# Recognizing an acidic helical surface: a nanobody and a DUF86 domain protein

The target was a DUF86 domain-containing protein from Pseudomonadota, and the binder was a nanobody, a single antibody domain that makes contact mainly through three loops, CDR1 to CDR3. Residues in both proteins are numbered sequentially along the chains shown, not by an antibody scheme.

Target sequence: MPSRPPRHDPADCLTDIIDNAERIERYLAGMDRAAFEADGRTRDAVERCVERVCEAVHRLGDRAEALMPGDPWGDIRGTGNRLRHAYDRVDPDVIWAAARHEVPALAADARRALERLEDSDSDGG

Starting nanobody: DVQLQASGGGSVQAGGSLRLSCVASQNIDRFYALGWYRQVPGSQRERVALIIRSYPTYAGSVEGRFTISRDNAKNSIYLQMNNLKPEDSAVYYCRAFRRRVYWGQGTQVTVSS

This is the structural model for those sequences.
Amino acid sequence: MPSRPPRHDPADCLTDIIDNAERIERYLAGMDRAAFEADGRTRDAVERCVERVCEAVHRLGDRAEALMPGDPWGDIRGTGNRLRHAYDRVDPDVIWAAARHEVPALAADARRALERLEDSDSDGG
Amino acid sequence: DVQLQASGGGSVQAGGSLRLSCVASQNIDRFYALGWYRQVPGSQRERVALIIRSYPTYAGSVEGRFTISRDNAKNSIYLQMNNLKPEDSAVYYCRAFRRRVYWGQGTQVTVSS
Repeated sequence: MPSRPPRHDPADCLTDIIDNAERIERYLAGMDRAAFEADGRTRDAVERCVERVCEAVHRLGDRAEALMPGDPWGDIRGTGNRLRHAYDRVDPDVIWAAARHEVPALAADARRALERLEDSDSDGG
Repeated sequence: DVQLQASGGGSVQAGGSLRLSCVASQNIDRFYALGWYRQVPGSQRERVALIIRSYPTYAGSVEGRFTISRDNAKNSIYLQMNNLKPEDSAVYYCRAFRRRVYWGQGTQVTVSS
């Protein structure tokens, strides 16, 4: 398989956010919180996707706020910290809130950021 | 390198439909964004539709009439154009973005009253 571009490439990080948000949307289609809590397989898959979103945000570093201005940063970075440092499984309610609210909002911002990067290349090229 | 081949243009009456196709020489999943642009002589190319991963967006003038889609298995993107109007007449170009922009050759769409 071709290698991924360098890990700090902002467009790759934005793409990871978008792709994982799409996976979460598919996994949670038609599911409420009670069904999510009862389905360990879906919970594990969604948690992994949330973790990947948080990792992409971490790799963007200080550029995340500049590329995606908005308010979900406290929540998404807090969830990422909990996932990285959890000795025990992260509270399903935290994962649910991230998956249903913070991640979709971040993905919308990531799509706009990627569009802006594309437009800058078009003008420069 | 990346080649994009657009096709499907032609002449139709107002109210008609056309479907544009664009085939890439590489796996289209590698691109951050894919799109369709159009140009009339003497003007800049304007974005008509953009698909960022699985999420489409449209210029306001075509929303509800045009649909962009992708088929990763065929390395292709499509533009379904319904309820065509004379102002949709233009040369249409497909475009792909990953680190830089790649353009396809144009395909002419002509809509008559």

Every structure and every effect on binding described here is a plausible estimate from a structure prediction model, not a laboratory measurement.

## The site

The modelled site lay mostly on target helices and was rich in acid: Asp12, Asp19, Glu22, Glu25, Glu115, Glu118, Asp119 and Asp121, with Asp9 in a nearby loop. Among these charges sat greasier residues, including Ala11, Ile18, Leu114 and Leu117.

The starting nanobody met this surface with a matching mixture. Its arginines Arg47, Arg53 and Arg95 formed salt bridges with target acids. In CDR2, Ile52 lay against Arg111 and Glu115, while Ser54 and Tyr55 hydrogen-bonded to Glu22 and Glu25. Tyr32 in CDR1 and Phe97 in CDR3 supplied aromatic contact.

Each mutant below was built on the template, meaning the best design at that point, and compared with it.

## Arg100 to Tyr

Arg100, in CDR3, made only slight contact with the target's Asp121. The mutation exchanged its positive charge for a neutral aromatic ring. Predicted binding was reduced, and the template was kept. The model gave no dependable placement for Tyr100. A likely reason is the loss of a positive charge near an acidic surface.

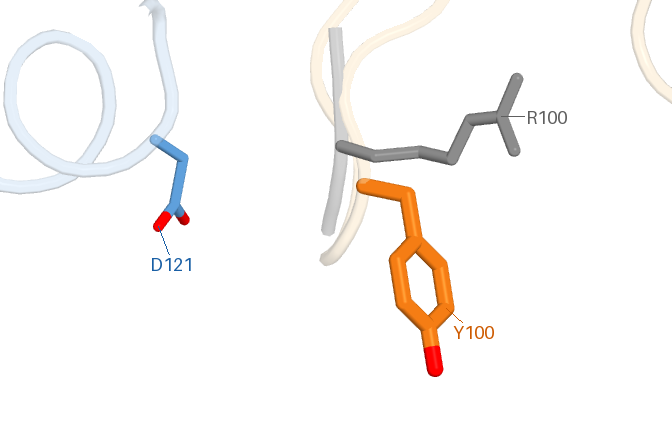
Arg100 to Tyr in the binder, with the old side chain in gray, the new one in orange and the target's Asp121 in blue. In every panel, a dashed line is a polar contact in that particular model; some don't hold up in repeat predictions, and the text doesn't count them.

## Arg98 to Trp

Arg98, also in CDR3, grazed the target's Asp12. Here too a charged side chain gave way to a large aromatic one. The predicted effect was positive, and Trp98 was carried into the template. Yet Trp98 touched Asp12 as lightly as the arginine had, and the binder's Tyr55 lost its contact with Ile18. The modelled contacts therefore do not explain the gain.

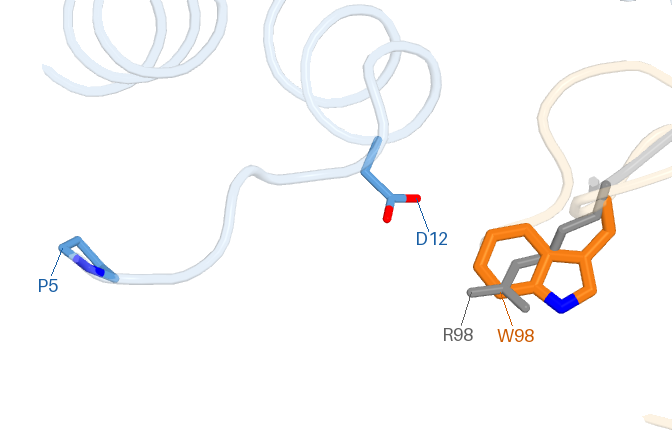
Arg98 to Trp in the binder, shown with target residues Pro5 and Asp12.

## Val101 to Leu

Val101, near the end of CDR3, rested against the target's Asp121. Leucine is also greasy but somewhat larger. The modelled interaction became much weaker, so the template stood. Leu101 had no reliable modelled position, and the contacts offer no explanation for so large a drop.

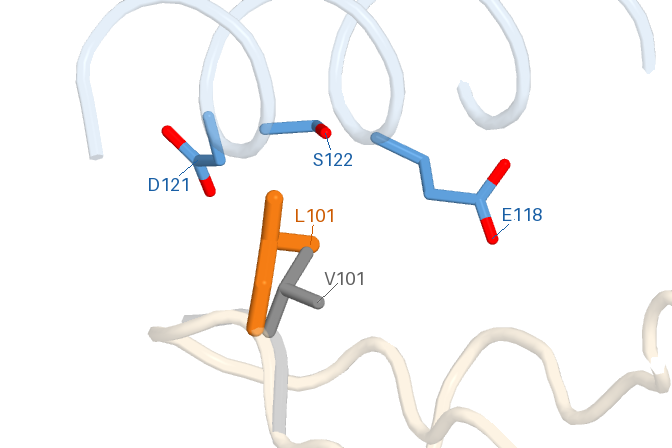
Val101 to Leu in the binder, laid onto the earlier design's pose, with target residues Glu118, Asp121 and Ser122.

## Ser54 to Pro

Ser54, in CDR2, was hydrogen-bonded to the target's Glu22 through both its backbone and its side chain. Proline replaced it. Predicted binding was greatly reduced, and the mutation was dropped. No trustworthy pose emerged for Pro54. Proline has no hydroxyl group, so the side-chain hydrogen bond could not have been kept, which probably contributed to the loss.

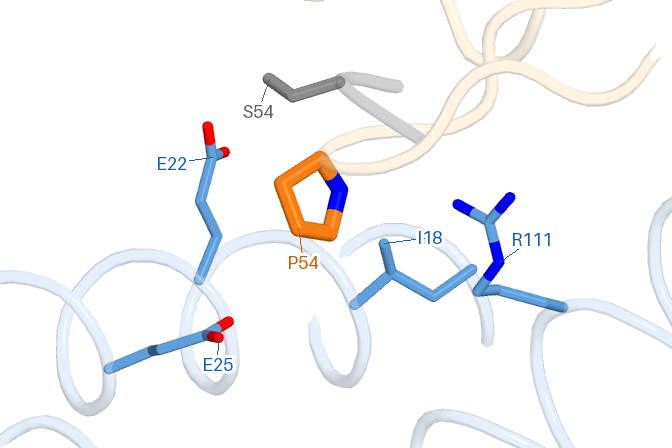
Ser54 to Pro in the binder, shown with target residues Ile18, Glu22, Glu25 and Arg111.

## Val101 to Gln

This mutant returned to Val101 and its contact with Asp121, this time introducing a longer, polar side chain. The predicted effect was strongly negative, and valine stayed. Gln101 could not be placed with confidence. Polarity may suit this greasy contact poorly, but it cannot be the whole story, since leucine had also fared badly on the same template.

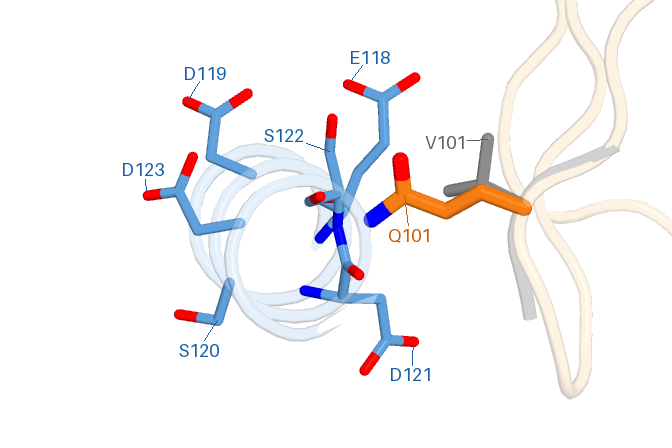
Val101 to Gln in the binder, laid onto the earlier design's pose, with target residues Glu118, Asp119, Ser120, Asp121, Ser122 and Asp123.

## Arg100 to Asn

Arg100, with its light contact to Asp121, was replaced by asparagine, which is polar but uncharged and shorter. The modelled interaction was far weaker, and the template did not change. Asn100 had no dependable pose. As with tyrosine, the positive charge was gone, and that shared loss is the simplest explanation for both results.

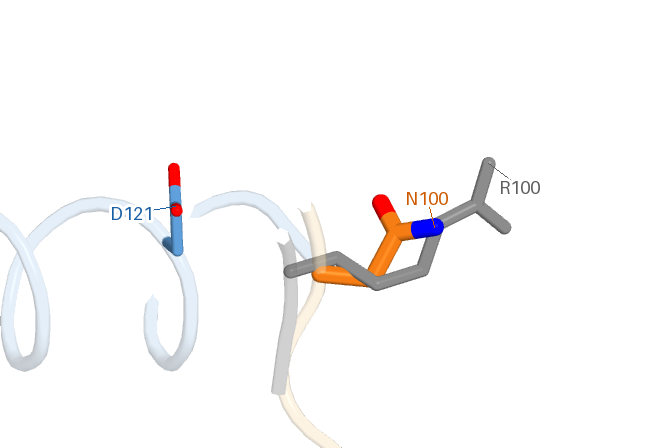
Arg100 to Asn in the binder, laid onto the earlier design's pose, with the target's Asp121.

## Ile52 to Leu

Ile52, in CDR2, nestled against the target's Arg111, Leu114 and Glu115. Leucine has the same number of atoms and is similarly greasy, but it branches at a different point. Predicted binding fell sharply, and isoleucine was retained. The model did not settle on a position for Leu52. Because mainly shape differed, the site may be sensitive to how this side chain fits.

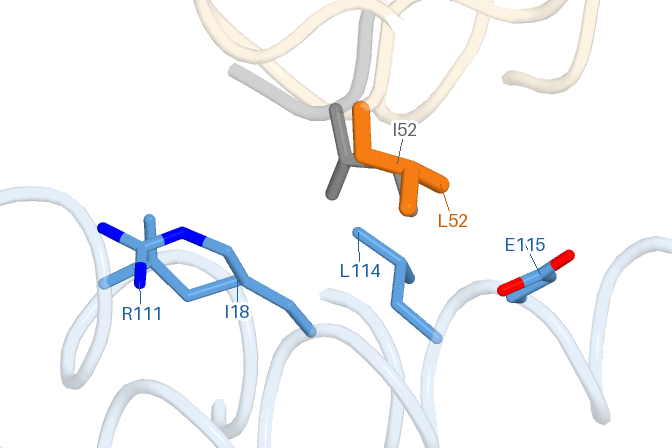
Ile52 to Leu in the binder, shown with target residues Ile18, Arg111, Leu114 and Glu115.

## Ile52 to Asn

At the same position, asparagine put a polar group where isoleucine had met Arg111, Leu114 and Glu115. The predicted effect was again strongly negative, and the template was unchanged. Asn52 lacked a reliable pose. A smaller, polar side chain would be expected to replace greasy packing poorly.

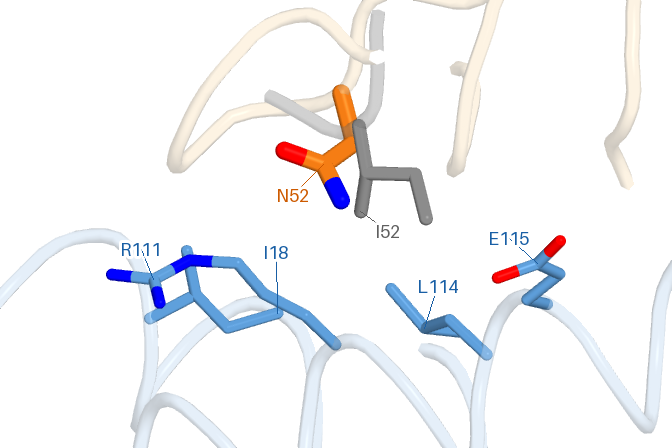
Ile52 to Asn in the binder, laid onto the earlier design's pose, with target residues Ile18, Arg111, Leu114 and Glu115.

## Tyr32 to His

Tyr32, in CDR1, lay against the target's Ala11, Asp12 and Leu114 and hydrogen-bonded to Asp12. Histidine is smaller, but still aromatic and polar. The modelled interaction got stronger, and His32 joined the template.

His32 kept all three packing contacts, while its hydrogen bond went to Thr15 instead. Elsewhere, the binder's Phe97 gained contact with Ala11, and its Arg99 lost a salt bridge with Asp9. Histidine can also carry a positive charge, which may have helped beside so many acids.

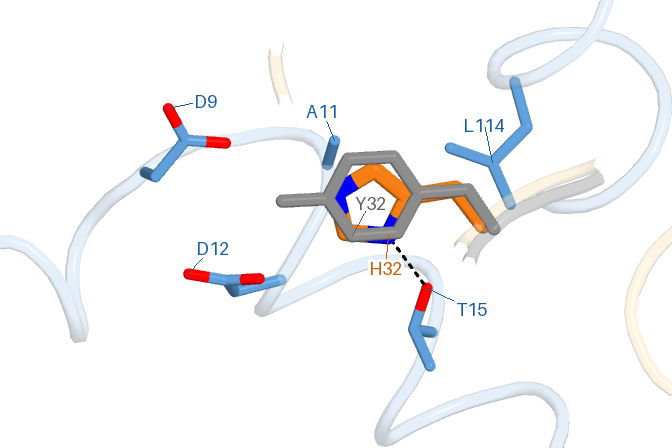
Tyr32 to His in the binder, shown with target residues Asp9, Ala11, Asp12, Thr15 and Leu114.

## Arg30 to Asn

Arg30, in CDR1, formed salt bridges with the target's Asp16 and Asp19. Asparagine removed the charge. Predicted binding was essentially unchanged, and the template kept its arginine. Asn30 made no lasting contact with the target, but the binder's Arg99 recovered its salt bridge with Asp9. That new charge pairing may have offset the ones lost.

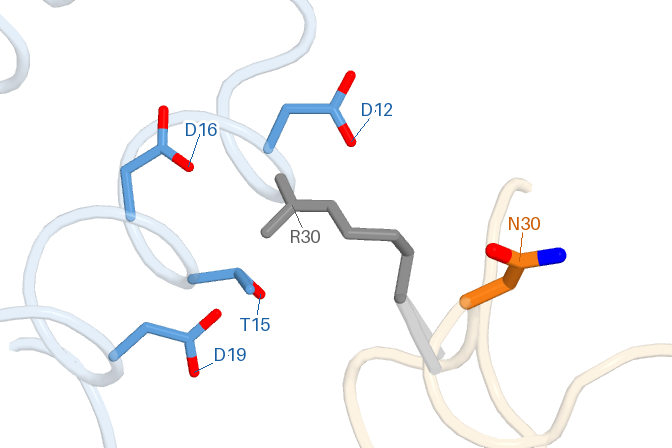
Arg30 to Asn in the binder, shown with target residues Asp12, Thr15, Asp16 and Asp19.

## Ser54 to Glu with Val101 to Ser

Two mutations were made together. Ser54 had a side-chain hydrogen bond to the target's Glu22. Val101 lay against Asp121 and Ser122, and its backbone hydrogen-bonded to Asp121. The pair reduced predicted binding, so neither was kept.

Glu54 now sat against Glu22 without the hydrogen bond. Ser101 retained the backbone bond to Asp121 and added one from its side chain, but lost the packing. Phe97 exchanged Ala11 for Asp121, and Arg99 paired with Asp9. Placing one acid against another is a plausible cost, though the pair cannot show which mutation did the harm.

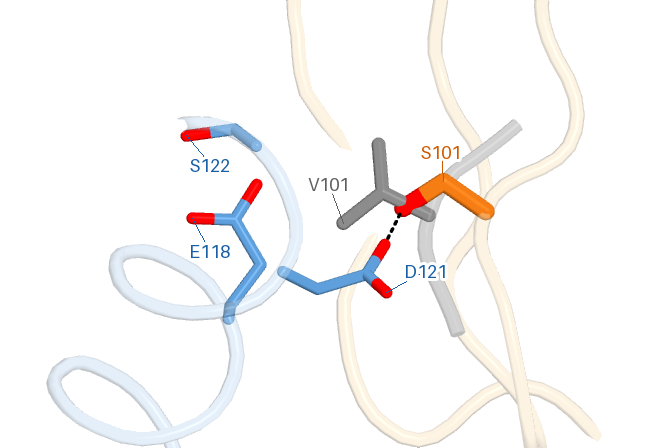
Val101 to Ser in the binder, from the mutant that also carried Ser54 to Glu, with target residues Glu118, Asp121 and Ser122.

## Ile52 to Met

Ile52 was still in contact with Arg111, Leu114 and Glu115 when methionine, a longer and more flexible greasy side chain, took its place. Predicted binding dropped heavily, and the mutation was not adopted. Met52 had no dependable position. Greasiness alone evidently did not satisfy the model here, and shape may again be the issue.

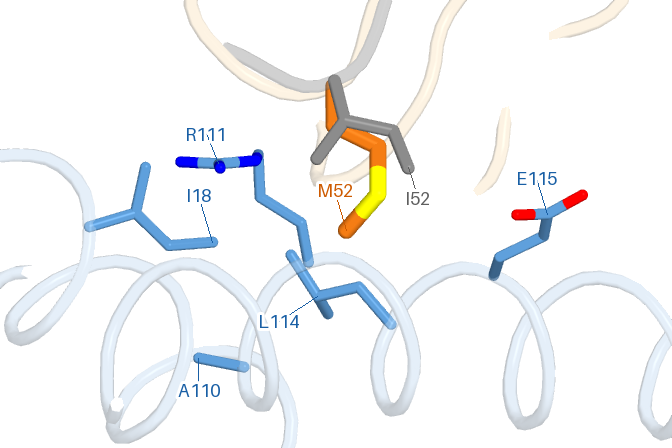
Ile52 to Met in the binder, laid onto the earlier design's pose, with target residues Ile18, Ala110, Arg111, Leu114 and Glu115.

## Arg53 to Asn with Phe97 to Tyr

Arg53, in CDR2, covered the target's Thr15 and Ile18 and formed a salt bridge with Asp19. Phe97, in CDR3, was packed against Ala11, Leu117 and Glu118. Changed together, they made the modelled interaction much weaker, and the template remained. Neither new side chain was placed reliably. Losing the arginine's charge opposite Asp19 is a reasonable suspect, but this mutant alone cannot separate the two effects.

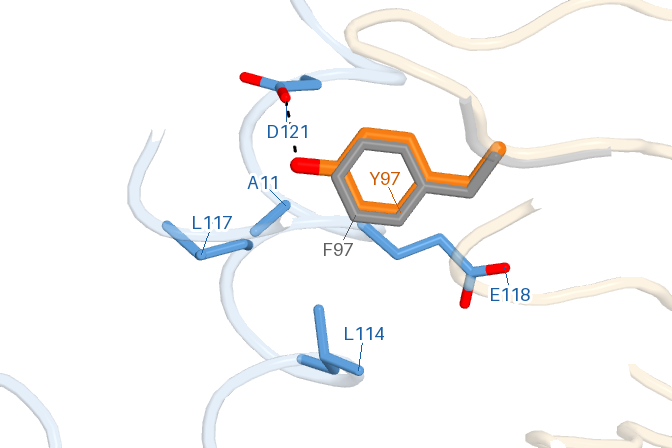
Phe97 to Tyr in the binder, from the mutant that also carried Arg53 to Asn, with target residues Ala11, Leu114, Leu117, Glu118 and Asp121.

## Ile52 to Leu with Val101 to Ala

Leucine was tried again at position 52, now alongside a smaller residue at 101. Ile52 met Arg111, Leu114 and Glu115; Val101 packed against Asp121 and Ser122 and made its backbone hydrogen bond to Asp121. The predicted effect was negative, and both original residues stayed.

Leu52 kept all three of its predecessor's contacts. Ala101 was left with a faint touch on Asp121, as might be expected from its small size. Phe97 again moved from Ala11 to Asp121, and Arg99 paired with Asp9. The lost contacts point toward position 101, but the two effects were not separated.

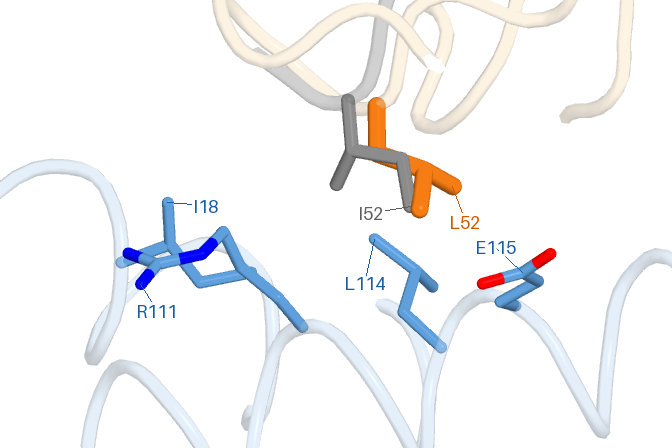
Ile52 to Leu in the binder, from the mutant that also carried Val101 to Ala, with target residues Ile18, Arg111, Leu114 and Glu115.

## His32 to Phe with Trp98 to Tyr

His32 packed against Ala11, Asp12 and Leu114 and hydrogen-bonded to Thr15, while Trp98 only brushed Asp12. Both were replaced by other aromatic residues. Predicted binding was greatly reduced, and the template was left as it was. Neither new residue had a trustworthy pose. Phenylalanine cannot make a side-chain hydrogen bond like histidine's, which may matter, although the change at 98 was made at the same time.

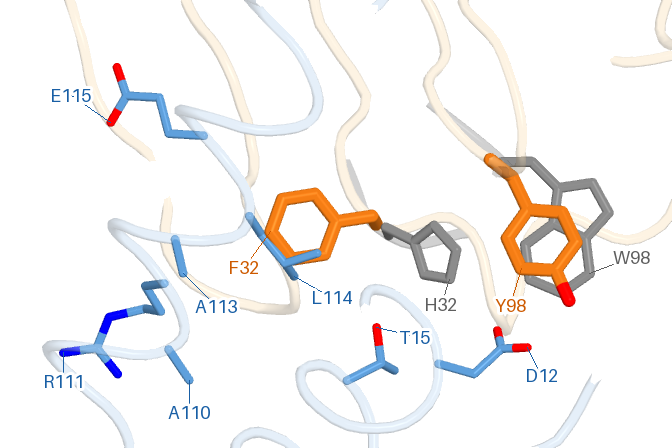
His32 to Phe and Trp98 to Tyr in the binder, laid onto the earlier design's pose, with target residues Asp12, Thr15, Ala110, Arg111, Ala113, Leu114 and Glu115.

## Val101 to Leu, on the His32 template

This mutation had been tried when residue 32 was still tyrosine. Val101 now contacted Asp121 and Ser122 and hydrogen-bonded to Asp121 through its backbone. This time the model saw no real difference in binding, and valine was kept. Leu101 touched Glu118 as well as Asp121 and Ser122, but the backbone hydrogen bond was gone. The wider contact of a larger side chain may have balanced that loss.

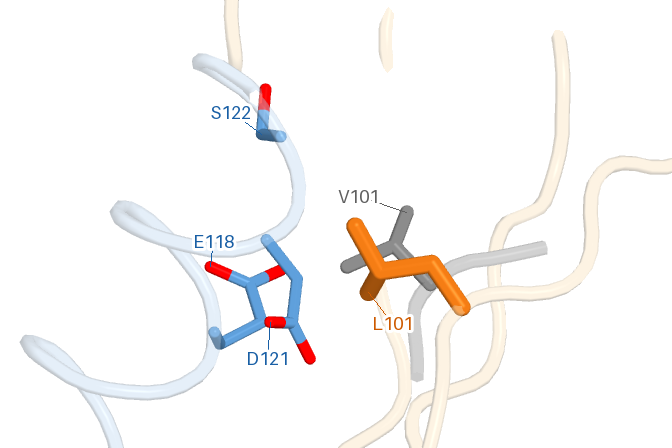
Val101 to Leu in the binder, shown with target residues Glu118, Asp121 and Ser122.

## Ala33 to Ser with Phe97 to Tyr

Ala33, in CDR1, had no steady contact with the target. Phe97 lay against Ala11, Leu117 and Glu118. Each mutation added a hydroxyl group. Predicted binding was improved, and both entered the template.

Ser33 hydrogen-bonded to Glu118. Tyr97 kept Leu117 and Glu118, exchanged Ala11 for Asp121, and hydrogen-bonded to Asp121. Arg99 regained its salt bridge with Asp9. There were losses too: Arg47's salt bridge with Glu118, Ile52's contact with Leu114, and Arg95's hydrogen bond to the backbone of Glu118. The new hydroxyls probably helped by bonding to acids, but the credit cannot be divided between them.

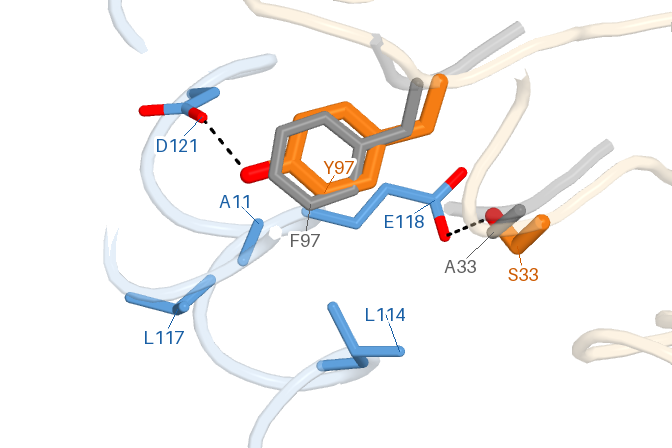
Phe97 to Tyr and Ala33 to Ser in the binder, shown with target residues Ala11, Leu114, Leu117, Glu118 and Asp121.

## Ile52 to Val with Ser54 to Met

Ile52 now touched Arg111 and Glu115, and Ser54 held Glu22 through backbone and side-chain hydrogen bonds. The mutations shortened one side chain and made the other greasy. The predicted effect was strongly negative, and neither was accepted. Val52 reached only Arg111, and Met54 had no stable contact. Methionine cannot replace serine's side-chain hydrogen bond, a likely part of the loss, but the share due to each mutation is unknown.

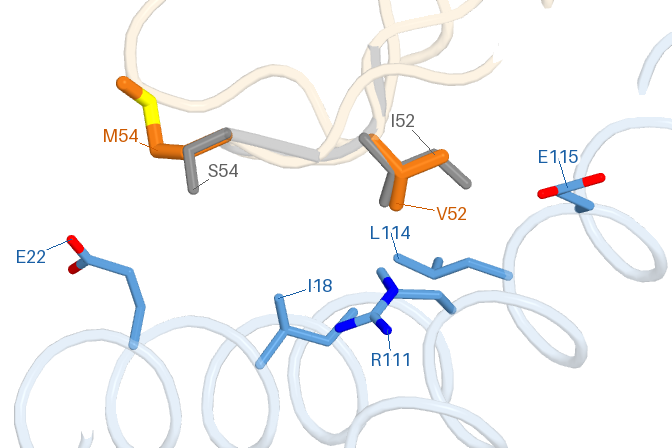
Ile52 to Val and Ser54 to Met in the binder, shown with target residues Ile18, Glu22, Arg111, Leu114 and Glu115.

## The final design

The best design overall was the template carrying His32, Ser33, Tyr97 and Trp98. Its predicted improvement over the starting nanobody was large, and the model was confident about its interface.

Final nanobody: DVQLQASGGGSVQAGGSLRLSCVASQNIDRFHSLGWYRQVPGSQRERVALIIRSYPTYAGSVEGRFTISRDNAKNSIYLQMNNLKPEDSAVYYCRAYWRRVYWGQGTQVTVSS

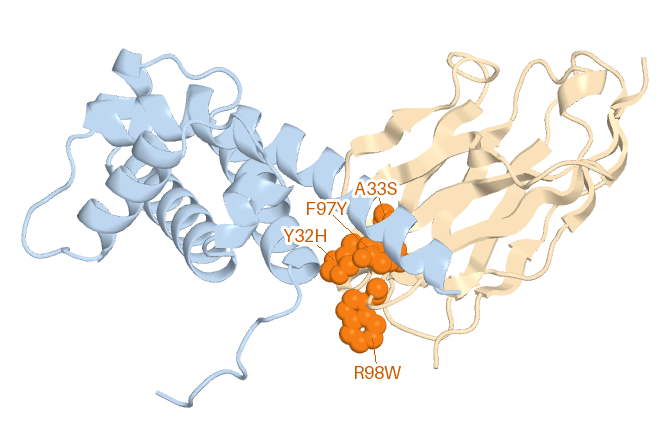
The whole final complex, with the target in pale blue, the binder in pale orange and the side chains that differ from the start as orange spheres.

## What this target wants from a binder

The predictions favor a binder that answers the target's acids with positive charge and hydrogen bonds, while keeping a few well-fitted greasy contacts. In the final model, Arg47, Arg53, Arg95 and Arg99 all formed salt bridges with target acids. Of these, only Arg53 was mutated, and only alongside Phe97, so their individual worth remains largely untested. Arg100 is better supported, because both neutral replacements were predicted to be harmful. Positive charge was not needed everywhere: Arg98 gave way to tryptophan with a predicted gain, and Arg30 to asparagine at no clear cost.

In CDR2, position 52 favored isoleucine. Leucine, asparagine and methionine each looked much worse alone, and valine appeared only in a poor pair. Position 54 favored a small residue able to hydrogen-bond to Glu22. Proline was strongly disfavored, while glutamate and methionine both came in pairs that lost predicted binding.

At position 32, histidine was preferred to tyrosine, combining aromatic packing with a hydrogen bond. Hydroxyl groups at 33 and 97 are promising near Glu118 and Asp121, though they were favored only as a pair. Position 101 suited valine: glutamine looked poor, serine and alanine came in weaker pairs, and leucine's result depended on the template.

The main things to avoid are removing the charge at Arg100, reshaping the side chain at 52, and giving up the serine at 54. The leucine result at 101 adds a broader caution: a mutation's predicted effect belongs to the template in which it was tried.